The starting design is a 72-residue minibinder that rests its first helix against a largely helical surface of its target, a DNA mimic protein DMP19 C-terminal domain-containing protein from Neisseria. Every structure and effect described here is computed, and none comes from measurement.

Target sequence: MMNEQDQVEIFESLLQQTVDRLFDKYDGNFDRLDKQEQELVYIWRAEADIYNGGMLQFLCNWGFSAAETTCDILEKMKANRSAALIRQALETVTSEVQRVQKEGKVLKETWDIPKYLSLESENLLEDLDEQYWEDPDNLCQKGWQHYLS

Starting design: MSKKAIVRKKKNGYEFSPPITVDLLDYERFLRRVGPGIKKGKLTDEQLEEAIEAFYELLRKNGIDPSEVEFR

A model of the two together, with the target as the first chain:
Amino acid sequence: MMNEQDQVEIFESLLQQTVDRLFDKYDGNFDRLDKQEQELVYIWRAEADIYNGGMLQFLCNWGFSAAETTCDILEKMKANRSAALIRQALETVTSEVQRVQKEGKVLKETWDIPKYLSLESENLLEDLDEQYWEDPDNLCQKGWQHYLS
Amino acid sequence: MSKKAIVRKKKNGYEFSPPITVDLLDYERFLRRVGPGIKKGKLTDEQLEEAIEAFYELLRKNGIDPSEVEFR
Repeated sequence: MMNEQDQVEIFESLLQQTVDRLFDKYDGNFDRLDKQEQELVYIWRAEADIYNGGMLQFLCNWGFSAAETTCDILEKMKANRSAALIRQALETVTSEVQRVQKEGKVLKETWDIPKYLSLESENLLEDLDEQYWEDPDNLCQKGWQHYLS
Repeated sequence: MSKKAIVRKKKNGYEFSPPITVDLLDYERFLRRVGPGIKKGKLTDEQLEEAIEAFYELLRKNGIDPSEVEFR
């Protein structure tokens, strides 16, 4: 039987191969990917952004709809704790956006969000980042189980 | 520019202050080079040096002087 570390490494390789195909074969055109490939790219984007710049980086770069889709994917593959952390980050940021809008300010783009975050929301997002980084679901093992077993 | 990406440095990632604008495809290509290697603190010194070079290349491609960017 293949051990858990081997399963993790195989799934990580699948994520990388899918992103490589997106750029090398489809010139970055996401819509050319099939459904499974699109799900893998959602996972890869979340992993890359959250580990490089936290929840805020992921939400600002890819938007709220993409984050919800990613949570749905993670839940399907039984990475429920990771999905819950992203949903909490999404709720935190959504509440800040609603507050800013009630104050009459115009928020045109997701990348404008960081300049309006309260200190309390920033601290909560940092706490969620630290919990996600602990990898509570062993996410790539769950991905192997769902997509490759 | 019609697309923006914000890179945030955390304990094991990046944040720009002030935010900078880069092409989203260039940003995703940058992440492709540095991506999961940062995860769980697995970077060797050589991988970290390559990540820094990839980041400076991203800045140059987008016309951003590296001296205008502060790491936190």

Along that helix, Leu25, Glu28, Arg29, Leu31 and Arg32 cover a patch around the target's Phe23 and Trp44. Binder Tyr27 hydrogen-bonds to target Asp49, Gln57 and Asn61, and binder Lys39 pairs with target Glu47. The loop between the binder's first two strands reaches the target's Asn52 and Trp133, while its N-terminal segment lies against target Trp111. Each step mutates the working design, the best one found up to that point.

The first step is G13T+Y14S+V34Y. Gly13, in the loop, shares a backbone hydrogen bond with target Asn52, which Tyr14 in the second strand and Val34 in the first helix only graze. In short, binding is likely worse, and the starting design is kept. The variant has no reliable pose. Glycine allows backbone angles that threonine resists, so a strained loop is one possible cause.

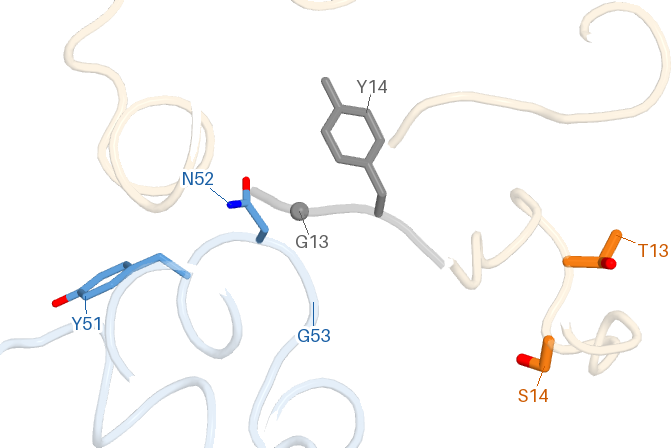
G13T and Y14S, laid onto the earlier pose near target Tyr51, Asn52 and Gly53, with old side chains gray, new ones orange and target residues blue. Each close-up shows one of several predicted models, with close polar atoms joined by dashes; a bond that most other predictions lack is treated as absent in the text.

In V7H+K10L+R32D, Val7 of the first strand has no steady partner, and Lys10 of the loop lies against target Gly53 and Trp133. Arg32 stretches over target Val19, Phe23 and Trp44 and forms salt bridges with Asp20 and Asp24. With these mutations in place, the binder is predicted to underperform the working design. Its placement is uncertain, but an aspartate facing two target carboxylates would plausibly turn attraction into repulsion.

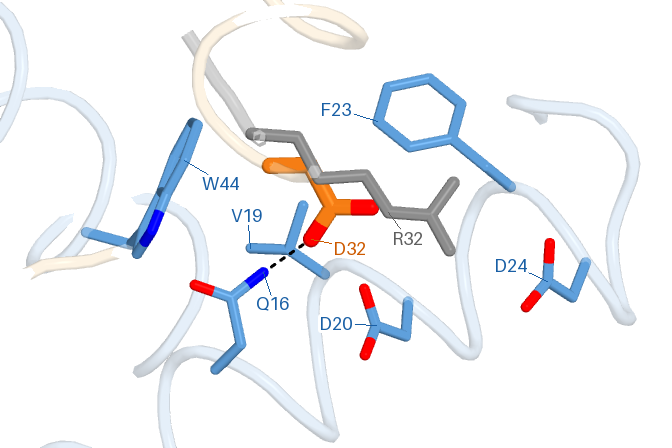
R32D among target Val19, Asp20, Phe23, Asp24 and Trp44.

K10L+R29K+L31S repeats the loop mutation and alters two helix residues: Arg29, which meets target Phe23 and Asp27, and Leu31, which sits against target Trp44, Ala48 and Asn52. This combination is expected to hurt binding and is set aside. No clear binding mode emerges, though serine may be too small to cover the surface that leucine occupies.

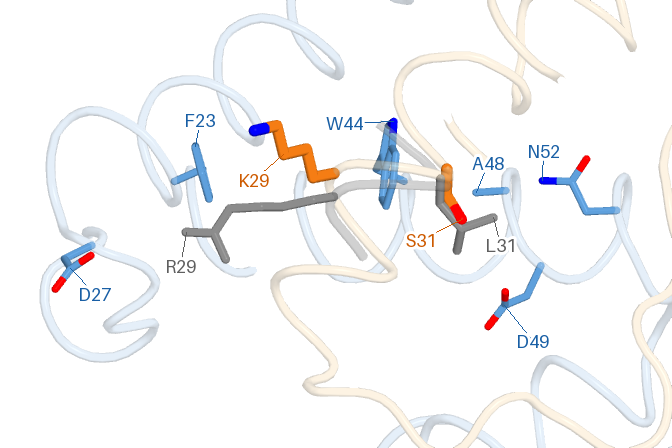
L31S and R29K with target Phe23, Asp27, Trp44, Ala48 and Asn52.

K9T+R60E changes residues in the first strand and second helix, neither in steady contact with the target. As a result, predicted affinity increases, and the variant becomes the working design. Thr9 brushes target Asn52, and Glu60 has no steady partner. Binder Lys39 gains a salt bridge to target Glu12, while Asn12 and Arg29 lose target Trp133 and Asp27, respectively. The benefit seems indirect and cannot be assigned to either mutation.

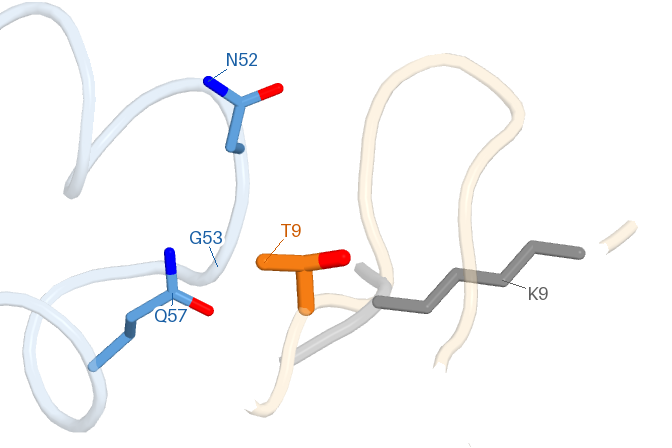
K9T near target Asn52, Gly53 and Gln57.

K11G+L24Q+E28L replaces three interface residues. Lys11 in the loop contacts target Tyr51 and Trp133. In the helix, Leu24 contacts target Trp62, and Glu28 lies against target Phe23 and Trp62 while pairing with Arg45. The prediction: a worse binder, which is not retained. The complex is poorly defined, but leucine cannot keep the salt bridge and glycine has no side chain to pack, so either could contribute.

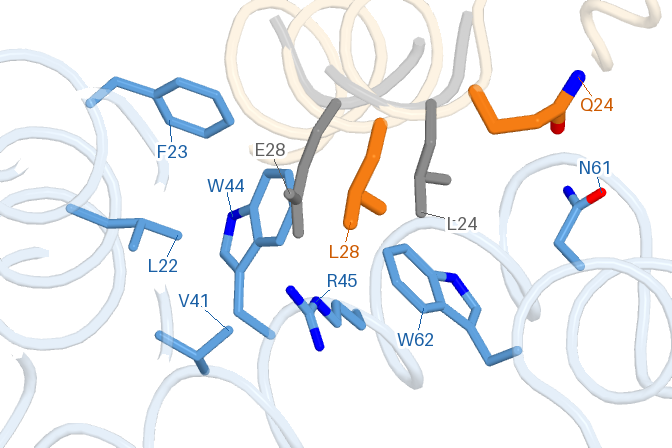
E28L and L24Q, laid onto the earlier pose beside target Phe23, Trp44, Arg45 and Trp62.

In I6Q+K10T+L25M, Ile6 of the first strand rests on target Trp111 and hydrogen-bonds through its backbone to Asn61. Lys10 now shares a backbone hydrogen bond with target Asn52, and Leu25 touches target Phe23. Briefly put, weaker binding is predicted, and the working design stands. Without a dependable pose, poorer hydrophobic packing on Trp111 is only a candidate explanation.

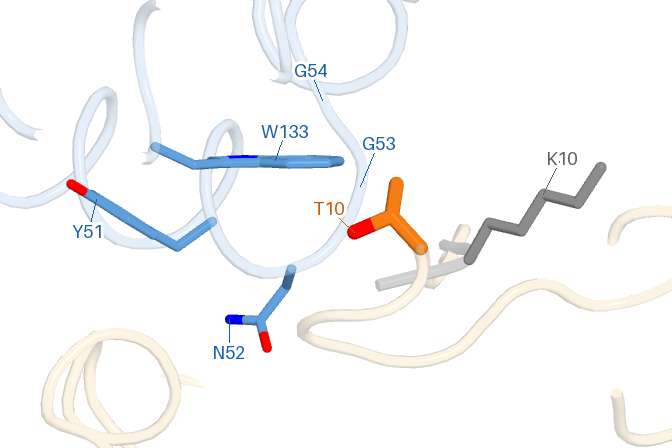
K10T with target Tyr51, Asn52, Gly53 and Trp133.

N12R+I20R places arginines at two loop positions that currently hold no steady target contact. With both in place, the modelled binder appears to fall short of the working design, and the pair is dropped. The variant cannot be placed with confidence, and the contacts offer no explanation.

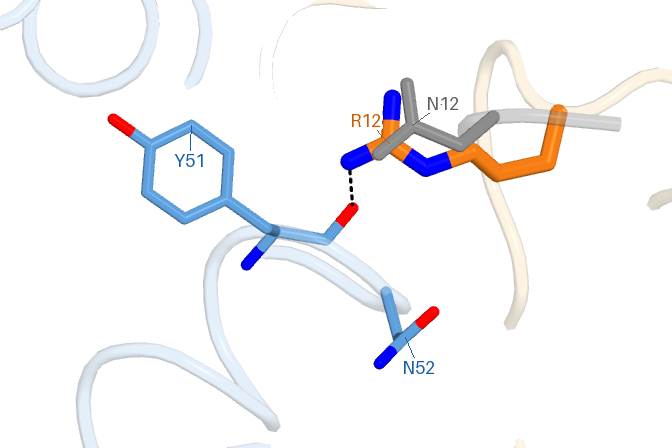
N12R beside target Tyr51 and Asn52.

T9K+L31F restores lysine where Thr9 skims target Asn52 and enlarges Leu31, which lies against target Trp44 and Ala48. The pair is predicted to harm binding and is not adopted. No settled pose results. A rigid phenyl ring may crowd this site, although the reversion could also matter.

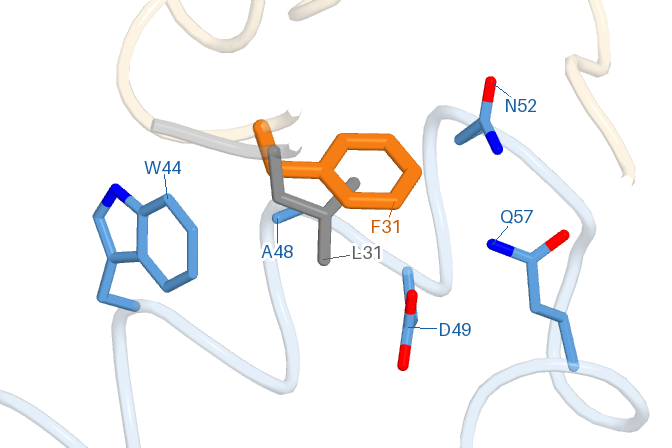
L31F among target Trp44, Ala48, Asp49, Asn52 and Gln57.

In V7A+R8D+K39R, Val7 lightly touches target Gln57, to which its strand neighbour Arg8 makes a backbone hydrogen bond. Lys39 bridges target Glu12 and Glu47 and lies along Tyr51. Computed affinity falls sharply as a result, so the working design is unchanged. The pose is unresolved. Charge reversal at position 8 may be unwelcome near an acidic target, or arginine may fit the lysine's site poorly.

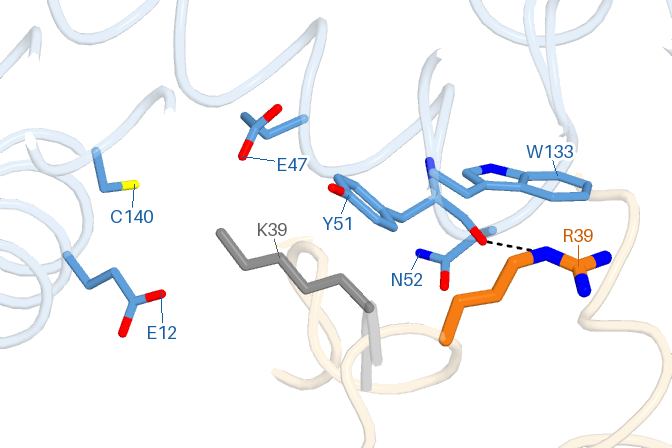
K39R with target Glu12, Glu47, Tyr51 and Trp133.

N12R+R29Q revisits Asn12, still without a steady partner, and removes the charge of Arg29, which rests on target Phe23. The predicted result: a better binder, and the new working design. Arg12 hydrogen-bonds to target Asn52, Gln29 keeps the Phe23 contact, and binder Lys10 regains target Gly53. Arginine's reach may help in the loop, while position 29, having already lost its salt bridge, apparently needs no charge. Their contributions are not separated.

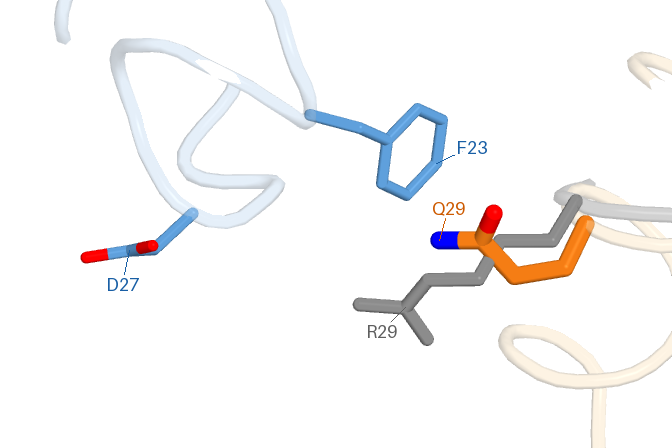
R29Q beside target Phe23 and Asp27.

A5Q+I6R+T9H alters the first strand and the loop before it. Ala5 and Thr9 graze target Asn61 and Asn52, respectively, while Ile6 contacts target Trp111 and Pro114 and bonds through its backbone to Asn61. In sum, binding is likely far worse, and the variant is discarded. It has no trustworthy pose. Both polar replacements of Ile6 accompany losses, which suggests, without isolating it, a role for its hydrophobic packing.

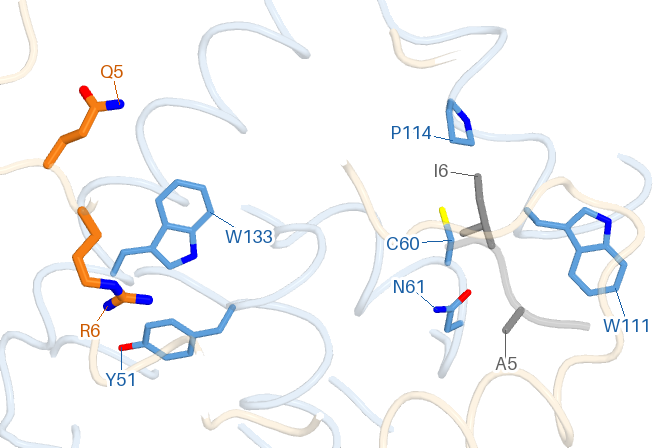
I6R and A5Q, laid onto the earlier pose near target Asn61, Trp111 and Pro114.

In T9K+I20R+G35A, Thr9 and the helix residue Gly35 make only glancing contact with target Asn52, and Ile20 has no steady partner. With these mutations, the binder is predicted to outbind the working design, which it replaces. The pose shifts: Arg20 lies on target Trp111 and pairs with Asp112, Ala35 meets target Ala48, and Lys9 has no steady contact. Binder Arg12 gains target Tyr51 and Trp133, and binder Glu15 gains Asn52. Meanwhile binder Lys4 leaves Trp111, and Ile6 and Arg8 lose their backbone bonds to the target. Arginine suits an aromatic ring beside a carboxylate, and alanine may steady the helix while adding packing. The design now carries both arginines of the rejected N12R+I20R, so their effect seems to depend on the surrounding sequence.

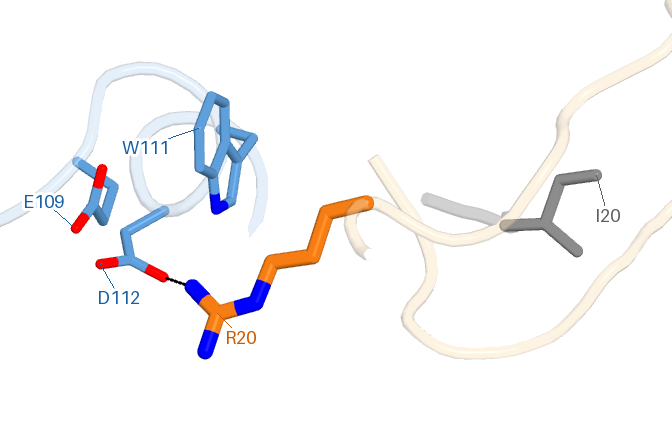
I20R with target Glu109, Trp111 and Asp112, the old binder laid onto the new pose.

S67D+F71E adds acidic residues in a loop and the third strand, where neither original residue steadily touches the target. This pair is expected to hurt binding severely and is rejected. The new side chains also lack steady partners, and the contacts gained, binder Arg20 with target Glu109 and binder Glu28 with target Arg45, do not explain the loss. Phe71 may support the binder's own fold.

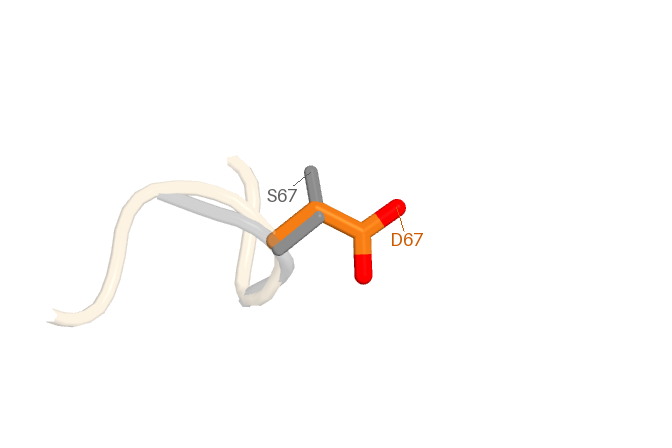
S67D, with the old binder laid onto the new pose and no target residue near enough to draw.

L31Q+S67D+R72E changes Leu31, now against target Trp44, Ala48 and Asn52, together with Ser67 and the terminal Arg72, both outside the interface. Predicted affinity rises as a result, and all three are carried forward. Gln31 still contacts Trp44 and Ala48 and adds hydrogen bonds to the target's Ala48 backbone and Asp49, though binder Ile38 loses target Tyr51. Asp67 and Glu72 find no steady partner. Unlike serine or phenylalanine, glutamine offers roughly leucine's bulk with a polar tip, which may suit this partly polar site. The presence of S67D here also points to F71E as the likelier cause of the preceding loss.

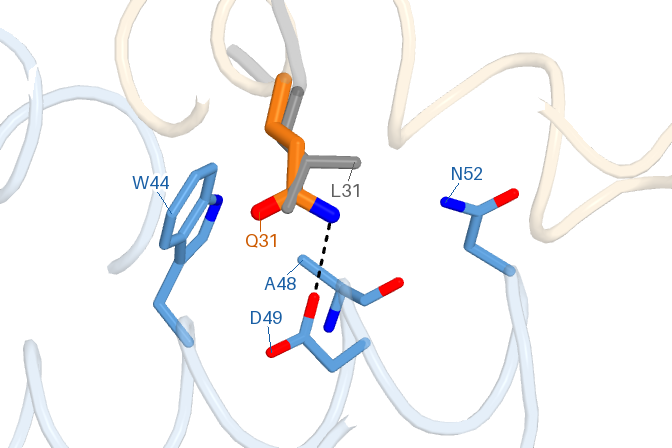
L31Q among target Trp44, Ala48, Asp49 and Asn52.

In R12P+R20E+A35Y, Arg12 lies against target Tyr51 and Trp133, Arg20 pairs with target Glu109 and rests on Trp111, and Ala35 touches target Ala48. The computed verdict: a far worse binder, not retained. Pro12 and Glu20 lose those contacts, whereas Tyr35 reaches target Trp44, Glu47 and Ala48, hydrogen-bonding to Glu47. The pose shifts, bringing binder Lys10 and Lys11 onto target Gly53 and Trp133, but parting binder Glu15 and Phe16 from target Asn52, and binder Tyr27 from target Asp49. The lost arginines probably matter, and the bulky tyrosine may displace the helix despite its own new contacts.

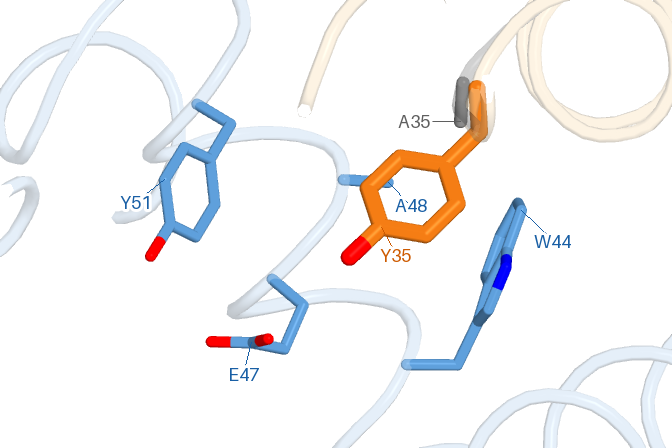
A35Y with target Trp44, Glu47, Ala48 and Tyr51.

K3E+L25N+G37L changes Leu25, which lies on target Phe23, and two residues without steady contacts, Lys3 in the N-terminal loop and Gly37 in the first helix. In short, better binding is predicted, and this becomes the working design. Asn25 only skims Phe23, Glu3 and Leu37 have no steady partner, and binder Met1 gains target Trp111. These contacts explain little. Replacing a helical glycine may stabilize the binding helix, but no variant tests that alone.

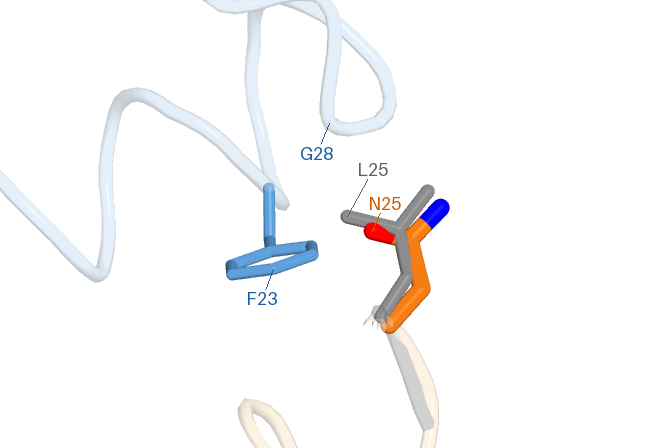
L25N near target Phe23 and Gly28.

In E15P+E28Q, Glu15 of the second strand contacts target Asn52 and Gly53, while Glu28 lies among target Phe23, Trp44 and Trp62 and pairs with Arg45. With this pair in place, the binder is predicted to fall far below the working design, which is kept. Pro15 loses its contacts, and Gln28 keeps its aromatic neighbours but trades the salt bridge for a hydrogen bond. Binder Ser17 and Asn25 engage target Gln57 and Phe23, while Met1 leaves target Trp111 and Gln31 loses its bond to target Ala48. Proline may distort the strand, and the lost charge pair may add to the cost.

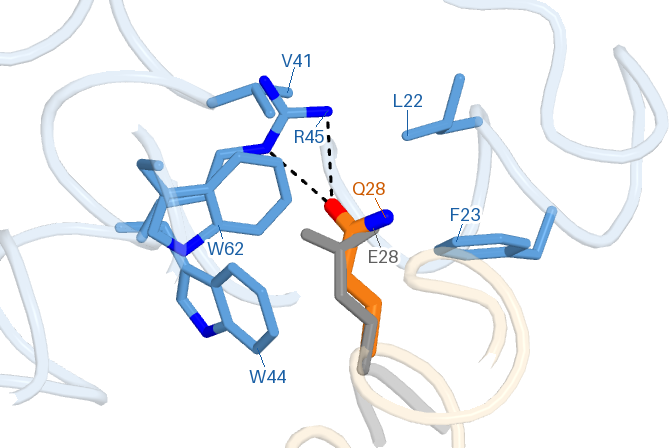
E28Q among target Phe23, Trp44, Arg45 and Trp62.

The best design overall is therefore the one produced by K3E+L25N+G37L. It has a confidently modelled interface and is predicted to bind far better than the start, from which it differs by K3E+N12R+I20R+L25N+R29Q+L31Q+G35A+G37L+R60E+S67D+R72E.

Final design: MSEKAIVRKKKRGYEFSPPRTVDLNDYEQFQRRVAPLIKKGKLTDEQLEEAIEAFYELLEKNGIDPDEVEFE

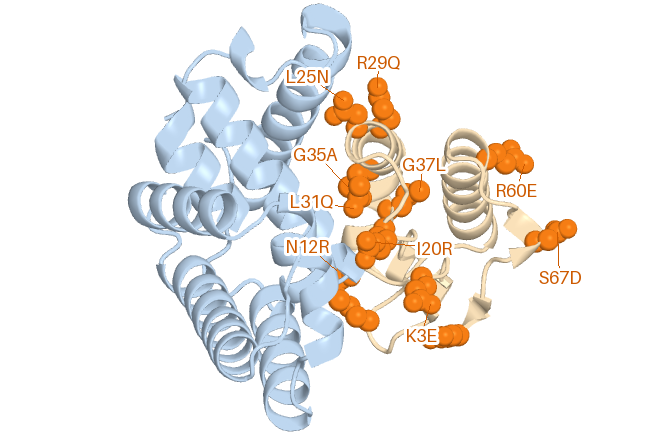
The whole final complex, with the target pale blue, the binder pale orange and the side chains that differ from the start as orange spheres.

Against this target, the predictions favor a helix whose side chains lie along aromatic residues and end in matching polar groups. On the binder, that means glutamate at 28 for target Arg45, arginine at 32 for target Asp20 and Asp24, and lysine at 39 for target Glu12 and Glu47. Tyrosine at 27 supplies hydrogen bonds to target Asp49, Asn52 and Gln57, and leucine at 24 covers target Trp62. Near the target's Ala48, the favored residues are a medium-sized, hydrogen-bonding glutamine at 31 and a small alanine at 35. Loop arginines flank the helix, at 12 against target Tyr51 and Trp133 and at 20 against target Trp111 and its acidic neighbours, while positions 15 and 16 hold the second strand against target Asn52.

Because the mutations come in groups, the cautions are inferences. The predictions disfavor removing or reversing the charges at 20, 28 and 32, very small or aromatic residues at 31, bulk at 35, proline at 12 or 15, and a charge in place of the binder's Phe71, even though it lies outside the interface.